Side-chain replacements in a minibinder for an ArsR family regulator

The target was an ArsR family transcriptional regulator from the Bacteroidota/Chlorobiota group, possibly a single domain of it: MSARPARLAVSDRTCVRPDSSADREAELQAVHRDALGNDHLVALSAYFTAASNETRLRMLYVLWRAGELCVCDLADLFEITQPAVSRHLKILREKAIVVARRDAQTLYYSVCTDNPFARLLVRLFEEQAASGVTLHLDGLTAPGDSPDA

The starting design was a 93-residue minibinder: GMSPEEIFLSPLYAFLASMFKEFAKEVSSVEDLILIGKALLEFLKAYFKMMIRQLEREGDKEQAERLKKMYEELSRRLREEMAEEIEKKKKKQ

Co-folded model of the target and the binder:
């Protein structure tokens, strides 16, 4: 008899019966995470490594603030070459921390909020801003700095 | 009162420290735990560096220097907690 998630479905084929769809979904997500185990945790370290660079963190912050930017905008803002921007974006894109949208001949990059690690970074940026610690973005004037703009 | 940086440091530290303890419970090898610990320490360093650079760009040298000291203390504390967990793992391995 399985009683709780900590004791989980210890019987051969029986799981704890969900009380509601929201509780069942949360319980199923927890079981799915446990099933991914050690390899998932090692993969998480790779996500942190990809974000553990001052320039890449600032790029993520700028993308979060602006919504999306192309390589040339980022190169101008950071005063580095477009190939250097592309190398940083490739590292982030390979981990799905950013996503690209094509509009004609131009790729626009944005933070991929479907990615749980990227949501974590956005949450940290929001906590930082709420604390009064902000990053000034030389050369970037966002249309309206309010949430409604 | 608390500076904006002090307000932010509590959730950042708590997040990283809590994550490492959870990783230590679930990771089966010492080598993987060390890799994770290094990644979290580098993330902390990069995040502080980003905030310190911003304060320097704003000309707030006093707060930038204070944040450098906070980083050194926070990093030292986190490394000590990680070292304890890693040693526990080594003895079981």
């Amino acid at each position: 008899m399985s009683a709780r998630p900590a004791r989980l479905a210890v019987s051969d084929r029986t799981c704890v019966r969900p009380d509601s769809s929201a509780d069942r979904e949360a319980e199923l997500q927890a079981v799915h995470r446990d099933a991914l185990g050690n390899d998932h945790l090692v993969a998480l370290s790779a996500y942190f490594t990809a974000a553990s660079n001052e320039t890449r963190l600032r790029m993520l912050y700028v993308l979060w603030r602006a919504g999306e930017l192309c390589v040339c905008d980022l190169a101008d803002l950071f005063e580095i070459t477009q190939p250097a921007v592309s190398r940083h974006l490739k590292i982030l894109r390979e981990k799905a921390i950013v996503v690209a949208r094509r509009d004609a001949q131009t790729l626009y990059y944005s933070v991929c909020t479907d990615n749980p690690f990227a949501r974590l970074l956005v949450r940290l940026f929001e906590e930082q801003a709420a604390s009064g610690v902000t990053l000034h973005l030389d050369g970037l004037t966002a249309p309206g700095d309010s949430p409604d703009a | 009162g608390m500076s904006p940086e002090e307000i932010f440091l509590s959730p950042l530290y708590a997040f990283l420290a809590s994550m490492f303890k959870e990783f230590a419970k679930e990771v089966s090898s010492v080598e993987d735990l060390i890799l994770i610990g290094k990644a979290l320490l580098e993330f902390l360093k990069a995040y502080f560096k980003m905030m310190i650079r911003q304060l320097e760009r704003e000309g707030d040298k006093e707060q930038a220097e204070r944040l450098k000291k906070m980083y050194e203390e926070l990093s030292r504390r986190l490394r000590e907690e990680m070292a304890e967990e890693i040693e526990k793992k080594k003895k079981k391995q």

The site was largely helical. The target offered a hydrophobic surface built from L41, L44, F48, L57, L120, L121, L124 and F125, along with polar residues such as S45, S52, E54 and Q128 and a loop running through V133 to H136. The binder met it mainly with its first two helices. All structures and binding effects described here were inferred by computation, and none was observed in an experiment.

Every replacement was made in the binder. Each mutant was built from, and compared with, the best design so far, called the reference.

1. F43V with R57L was predicted to impair binding severely. In the reference, F43 on helix 2 lay against target F48, A51, L121 and L124 and hydrogen-bonded to S52 through the backbone, while R57 sat near the like charge of target R58. The mutant had no reliable bound pose. Valine probably could not fill the space of the ring, although the two replacements were not separated. The starting design remained the reference.

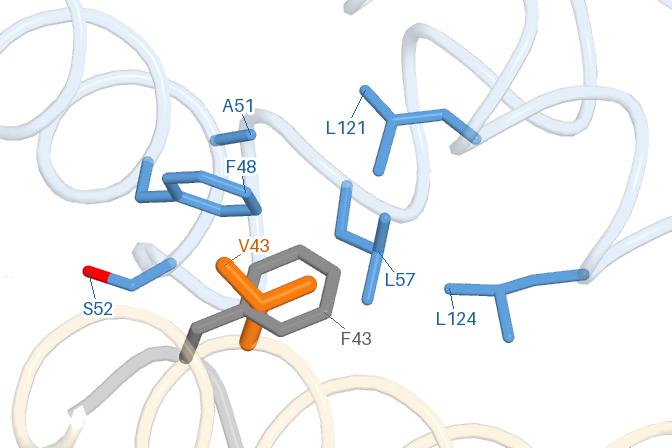
F43V near target F48, A51, L121 and L124, with the old side chain gray, the new one orange and target residues blue. Here and below, any dashes link polar atoms that lie close in one sampled model; some don't hold up in repeat predictions, and the text doesn't count them.

2. Combining P4I and D32L was predicted to impair binding greatly. P4, early in helix 1, had rested on target S131 and G132, and D32 on helix 2 had touched target V42. Greasier side chains might seem to suit such contacts, yet no dependable complex emerged to show what had changed. Neither replacement was kept.

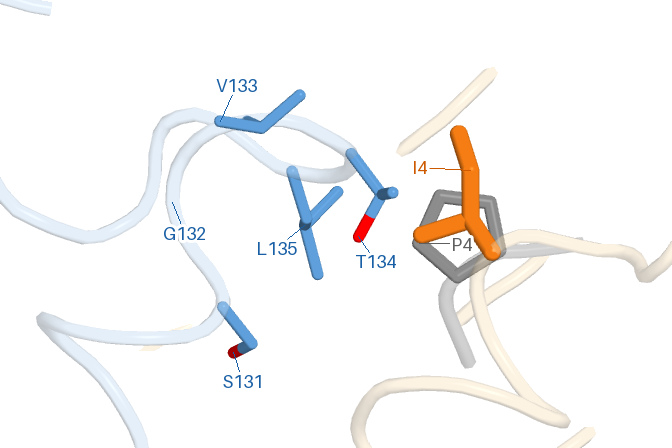
P4I beside the target stretch from S131 to L135.

3. For Y47A with E58D, the prediction was again a large impairment of binding. Y47 on helix 2 had packed against target L57, L124 and F125 and hydrogen-bonded to Q128, whereas E58 only grazed target T134 and H136. The mutant could not be placed with confidence and was dropped. Alanine supplies neither a ring nor a hydroxyl, making Y47A the likelier cause.

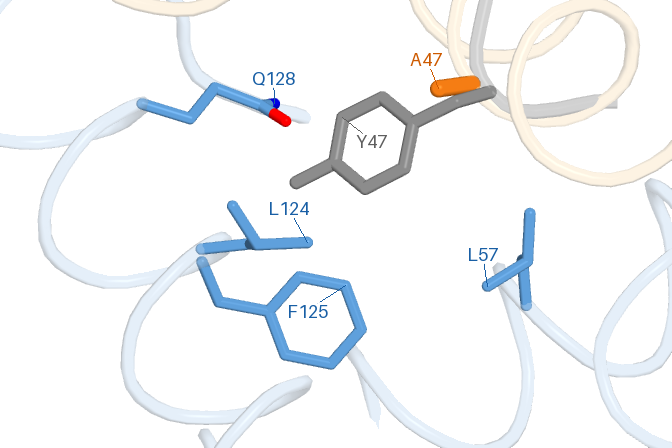
Y47A with target L57, L124, F125 and Q128, the mutant overlaid on the earlier pose.

4. M51I alone was predicted to improve binding. The methionine on helix 2 had leaned on polar target Q128, and the isoleucine packed against target V133 instead. A branched, less flexible side chain plausibly made a better partner for that valine. This mutant became the reference.

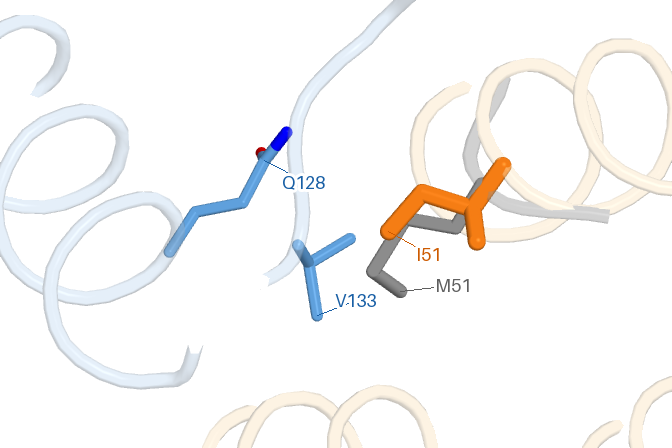
M51I with target Q128 and V133.

5. Together, F8L, E26H and S28N were predicted to impair binding. On helix 1, F8 had covered target L124, E127 and Q128, while leucine met Q128, S131 and V133. H26 only brushed target N38 and L41, where E26 had packed on L41. In the following loop, N28 touched target N38 and bonded to it through the backbone, replacing the hydrogen bond from S28. Binder E5 and I51 both lost target V133, so the mutant may have undone the previous gain. It was set aside.

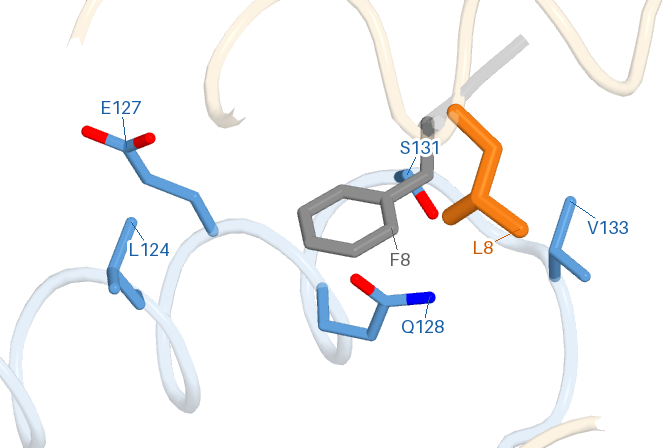
F8L among target L124, E127, Q128, S131 and V133.

6. The single replacement P4T was predicted to impair binding sharply. P4 had only skimmed target S131 and V133 in this reference, and threonine made no lasting contact. Elsewhere, binder F8 lost target Q128 and binder Q54 lost its packing on target H136. These small changes hardly explained so large an effect, though the rigid proline may have helped to set the start of helix 1. Proline was retained.

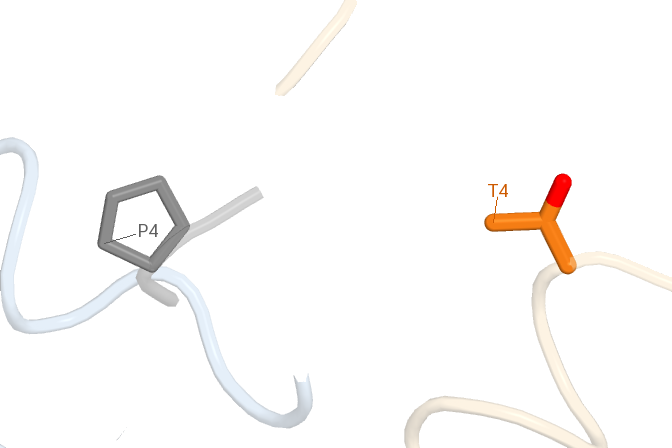
P4T with the old binder overlaid on the new pose, and no target residue near enough to draw.

7. A heavy impairment of binding was predicted for F8S, L40Q and F43R. All three original residues had made packing contacts: F8 around target L124, L40 on target F48, and F43 among target F48, A51, L121 and L124. No credible pose was found. Putting polar or charged groups against this greasy surface probably cost their hydration with little in return. The reference stood.

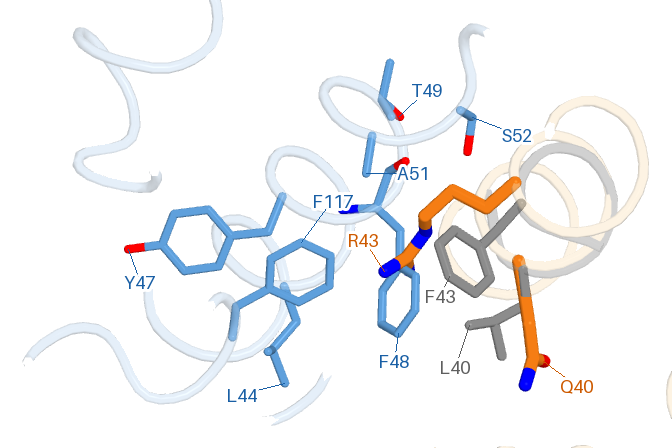
F43R and L40Q near target L44, F48, A51 and F117, the mutant overlaid on the earlier pose.

8. L35M, F43Q and K49E, all on helix 2, were predicted to impair binding drastically. L35 had made slight contact with target S45, and K49 had lain against target E54. The mutant gave no trustworthy pose and was discarded. Glutamine removed the ring at 43, and glutamate at 49 would have put a negative charge beside E54, so either could have contributed.

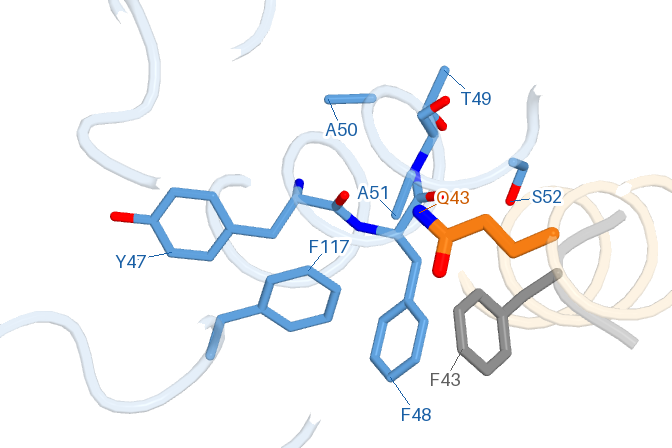
F43Q near target F48, A51, S52 and F117, the mutant overlaid on the earlier pose.

9. F23W with I36L was predicted to impair binding substantially. On helix 1, tryptophan kept the contacts of F23 with target L41 and L44 and added F48. On helix 2, L36 extended the contact of I36 with target L41 to L44 and S45. Binder F15, A39 and F43 also gained partners, but E5, M19 and A46 lost target V133, F48 and N53, respectively. The larger ring may have crowded its neighbors, a reminder that extra contacts need not mean a better fit. The pair was not kept.

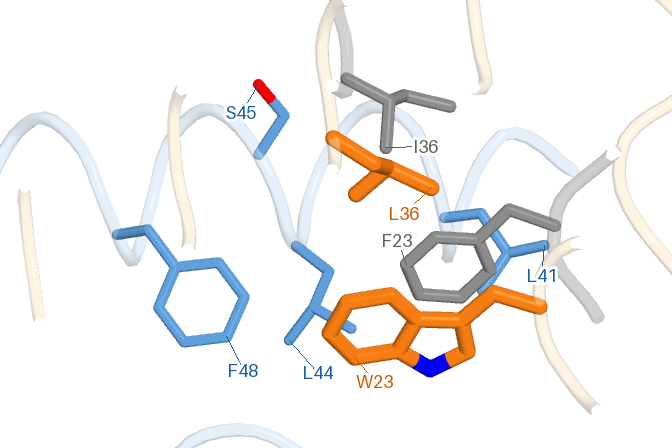
F23W and I36L with target L41, L44, S45 and F48.

10. The pair I7K and F23M was predicted to improve binding. Position 7 on helix 1 had no persistent target contact before or after. M23 packed on target L44, where phenylalanine had touched both L41 and L44. Flexible methionine may have fitted more easily, or lysine may have suited a position away from the target, but the contacts did not settle the matter. Both entered the reference.

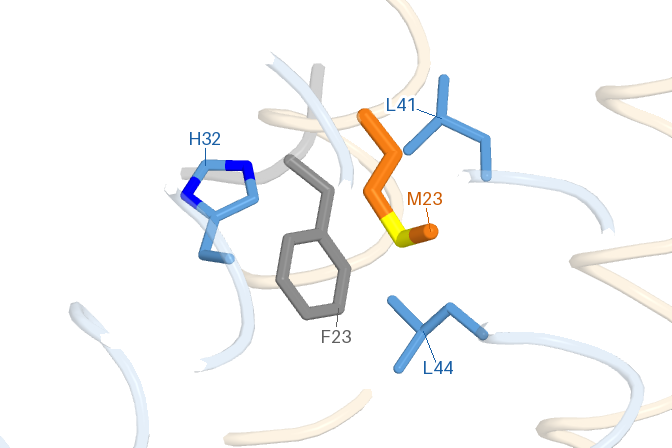
F23M with target H32, L41 and L44.

11. With I36L and D60R, binding was predicted to be strongly impaired. Leucine added target L44 to the existing L41 contact. In the loop after helix 2, D60 had made no stable contact, and arginine just reached target H136. Binder Q54 lost its packing on H136, and E5 lost target V133. The charge reversal may have disturbed this end of the interface. The reference was unchanged.

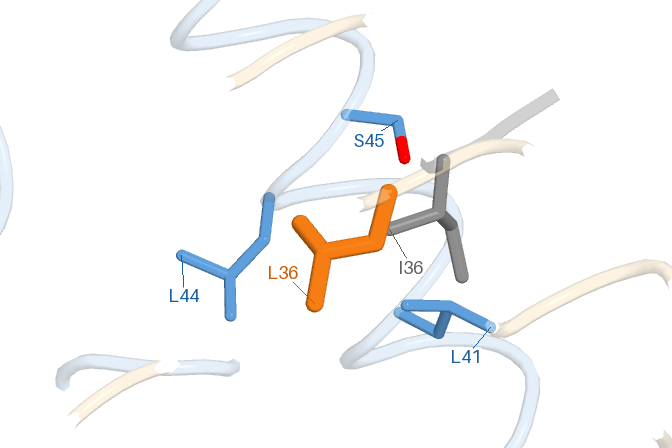
I36L beside target L41, L44 and S45.

12. M19E, I36L and K49R were predicted to impair binding by a wide margin. M19 on helix 1 had packed on target L28 and F48, and K49 on target E54, but neither successor held a contact. L36 met target L44 in place of L41. The pose shifted, with binder F8, F15 and A39 gaining contacts and E5, M23 and A46 losing them. A carboxylate facing hydrophobic residues was a plausible cause. None of the three was carried forward.

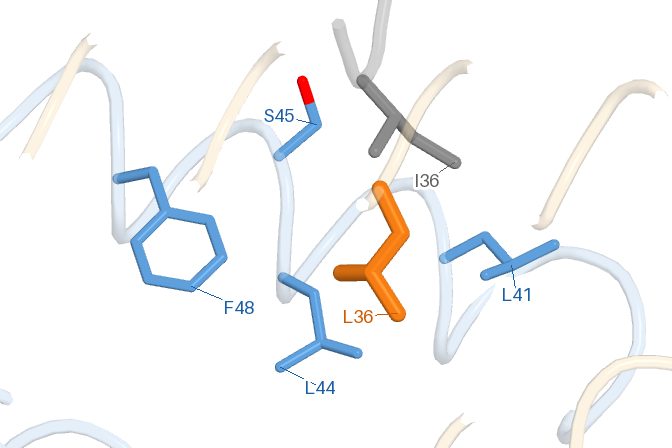
I36L with target L41, L44, S45 and F48.

13. Pairing S28A with D32L was predicted to impair binding severely. In this reference, S28 had no regular target partner and D32 scarcely reached target V42, so lost contacts could not explain the absence of a reliable pose. Both mutants containing D32L had behaved this way, hinting that the aspartate supported the binder's own structure, but it was never replaced alone. The reference stayed.

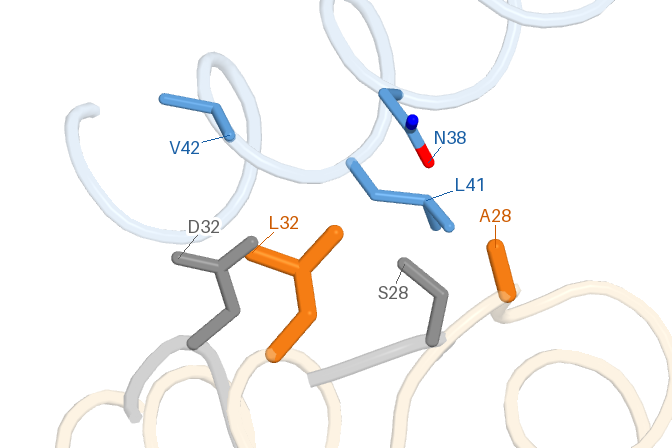
D32L and S28A near target N38, L41 and V42.

14. P11R, I36L and R53H were together predicted to improve binding. On helix 1, P11 had made no consistent contact, whereas arginine hydrogen-bonded to target S131. L36 packed on target L41 and L44 and formed a backbone hydrogen bond to S45. H53 still lay against target E54, with a hydrogen bond in place of the salt bridge from R53. Binder L16 and D32 gained target F48 and L41, respectively, and E58 bonded to target H136. No single replacement could be credited, but the effect of I36L, present in three earlier setbacks, apparently depended on its companions or was outweighed by them. All three joined the reference.

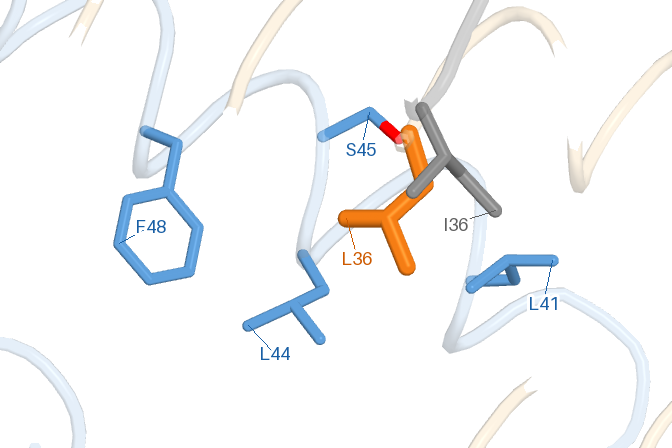
I36L among target L41, L44, S45 and F48.

15. On its own, F8E was predicted to impair binding. Phenylalanine had packed on target E127 and Q128, while glutamate kept only Q128, and binder E58 lost its hydrogen bond to target H136. The mutant probably suffered both from losing the ring and from placing a negative charge near E127. F8 was retained.

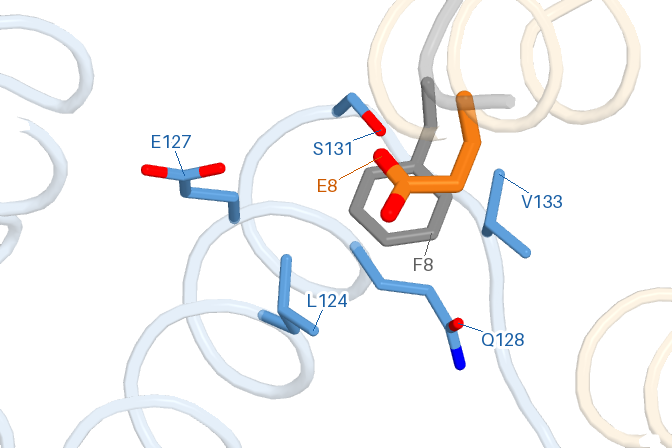
F8E near target L124, E127, Q128, S131 and V133.

The best design was mutant 14, which carried I7K, P11R, F23M, I36L, M51I and R53H. It had a confidently modelled interface and was predicted to bind far better than the start: GMSPEEKFLSRLYAFLASMFKEMAKEVSSVEDLILLGKALLEFLKAYFKMIIHQLEREGDKEQAERLKKMYEELSRRLREEMAEEIEKKKKKQ

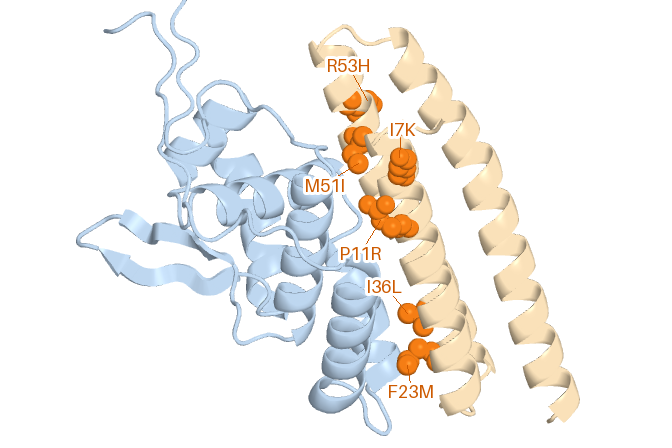
The whole final complex, with the target pale blue, the binder pale orange and side chains that differ from the start as orange spheres.

Overall, the predictions favored a hydrophobic center on helix 2: aromatic F43 against target F48, A51, L121 and L124, L40 on target F48, and Y47 on target L57 and F125 with a hydrogen bond to Q128. Helix 1 extended this surface with F8, L12, F15, L16 and M19. Flexible M23 and aliphatic L36 covered the region around target L41, and branched I51 suited target V133. At the rim, the favored design used hydrogen-bonding side chains, with R11 to target S131, H53 to target E54, and Q54 and E58 to target H136.

The predictions argued against replacing P4 with threonine or putting an acid at position 8, both tested singly. Less directly, from combined replacements, they discouraged small or polar residues at 43, alanine at 47, polar or charged residues at 19 and 40, tryptophan at 23 and leucine at 32.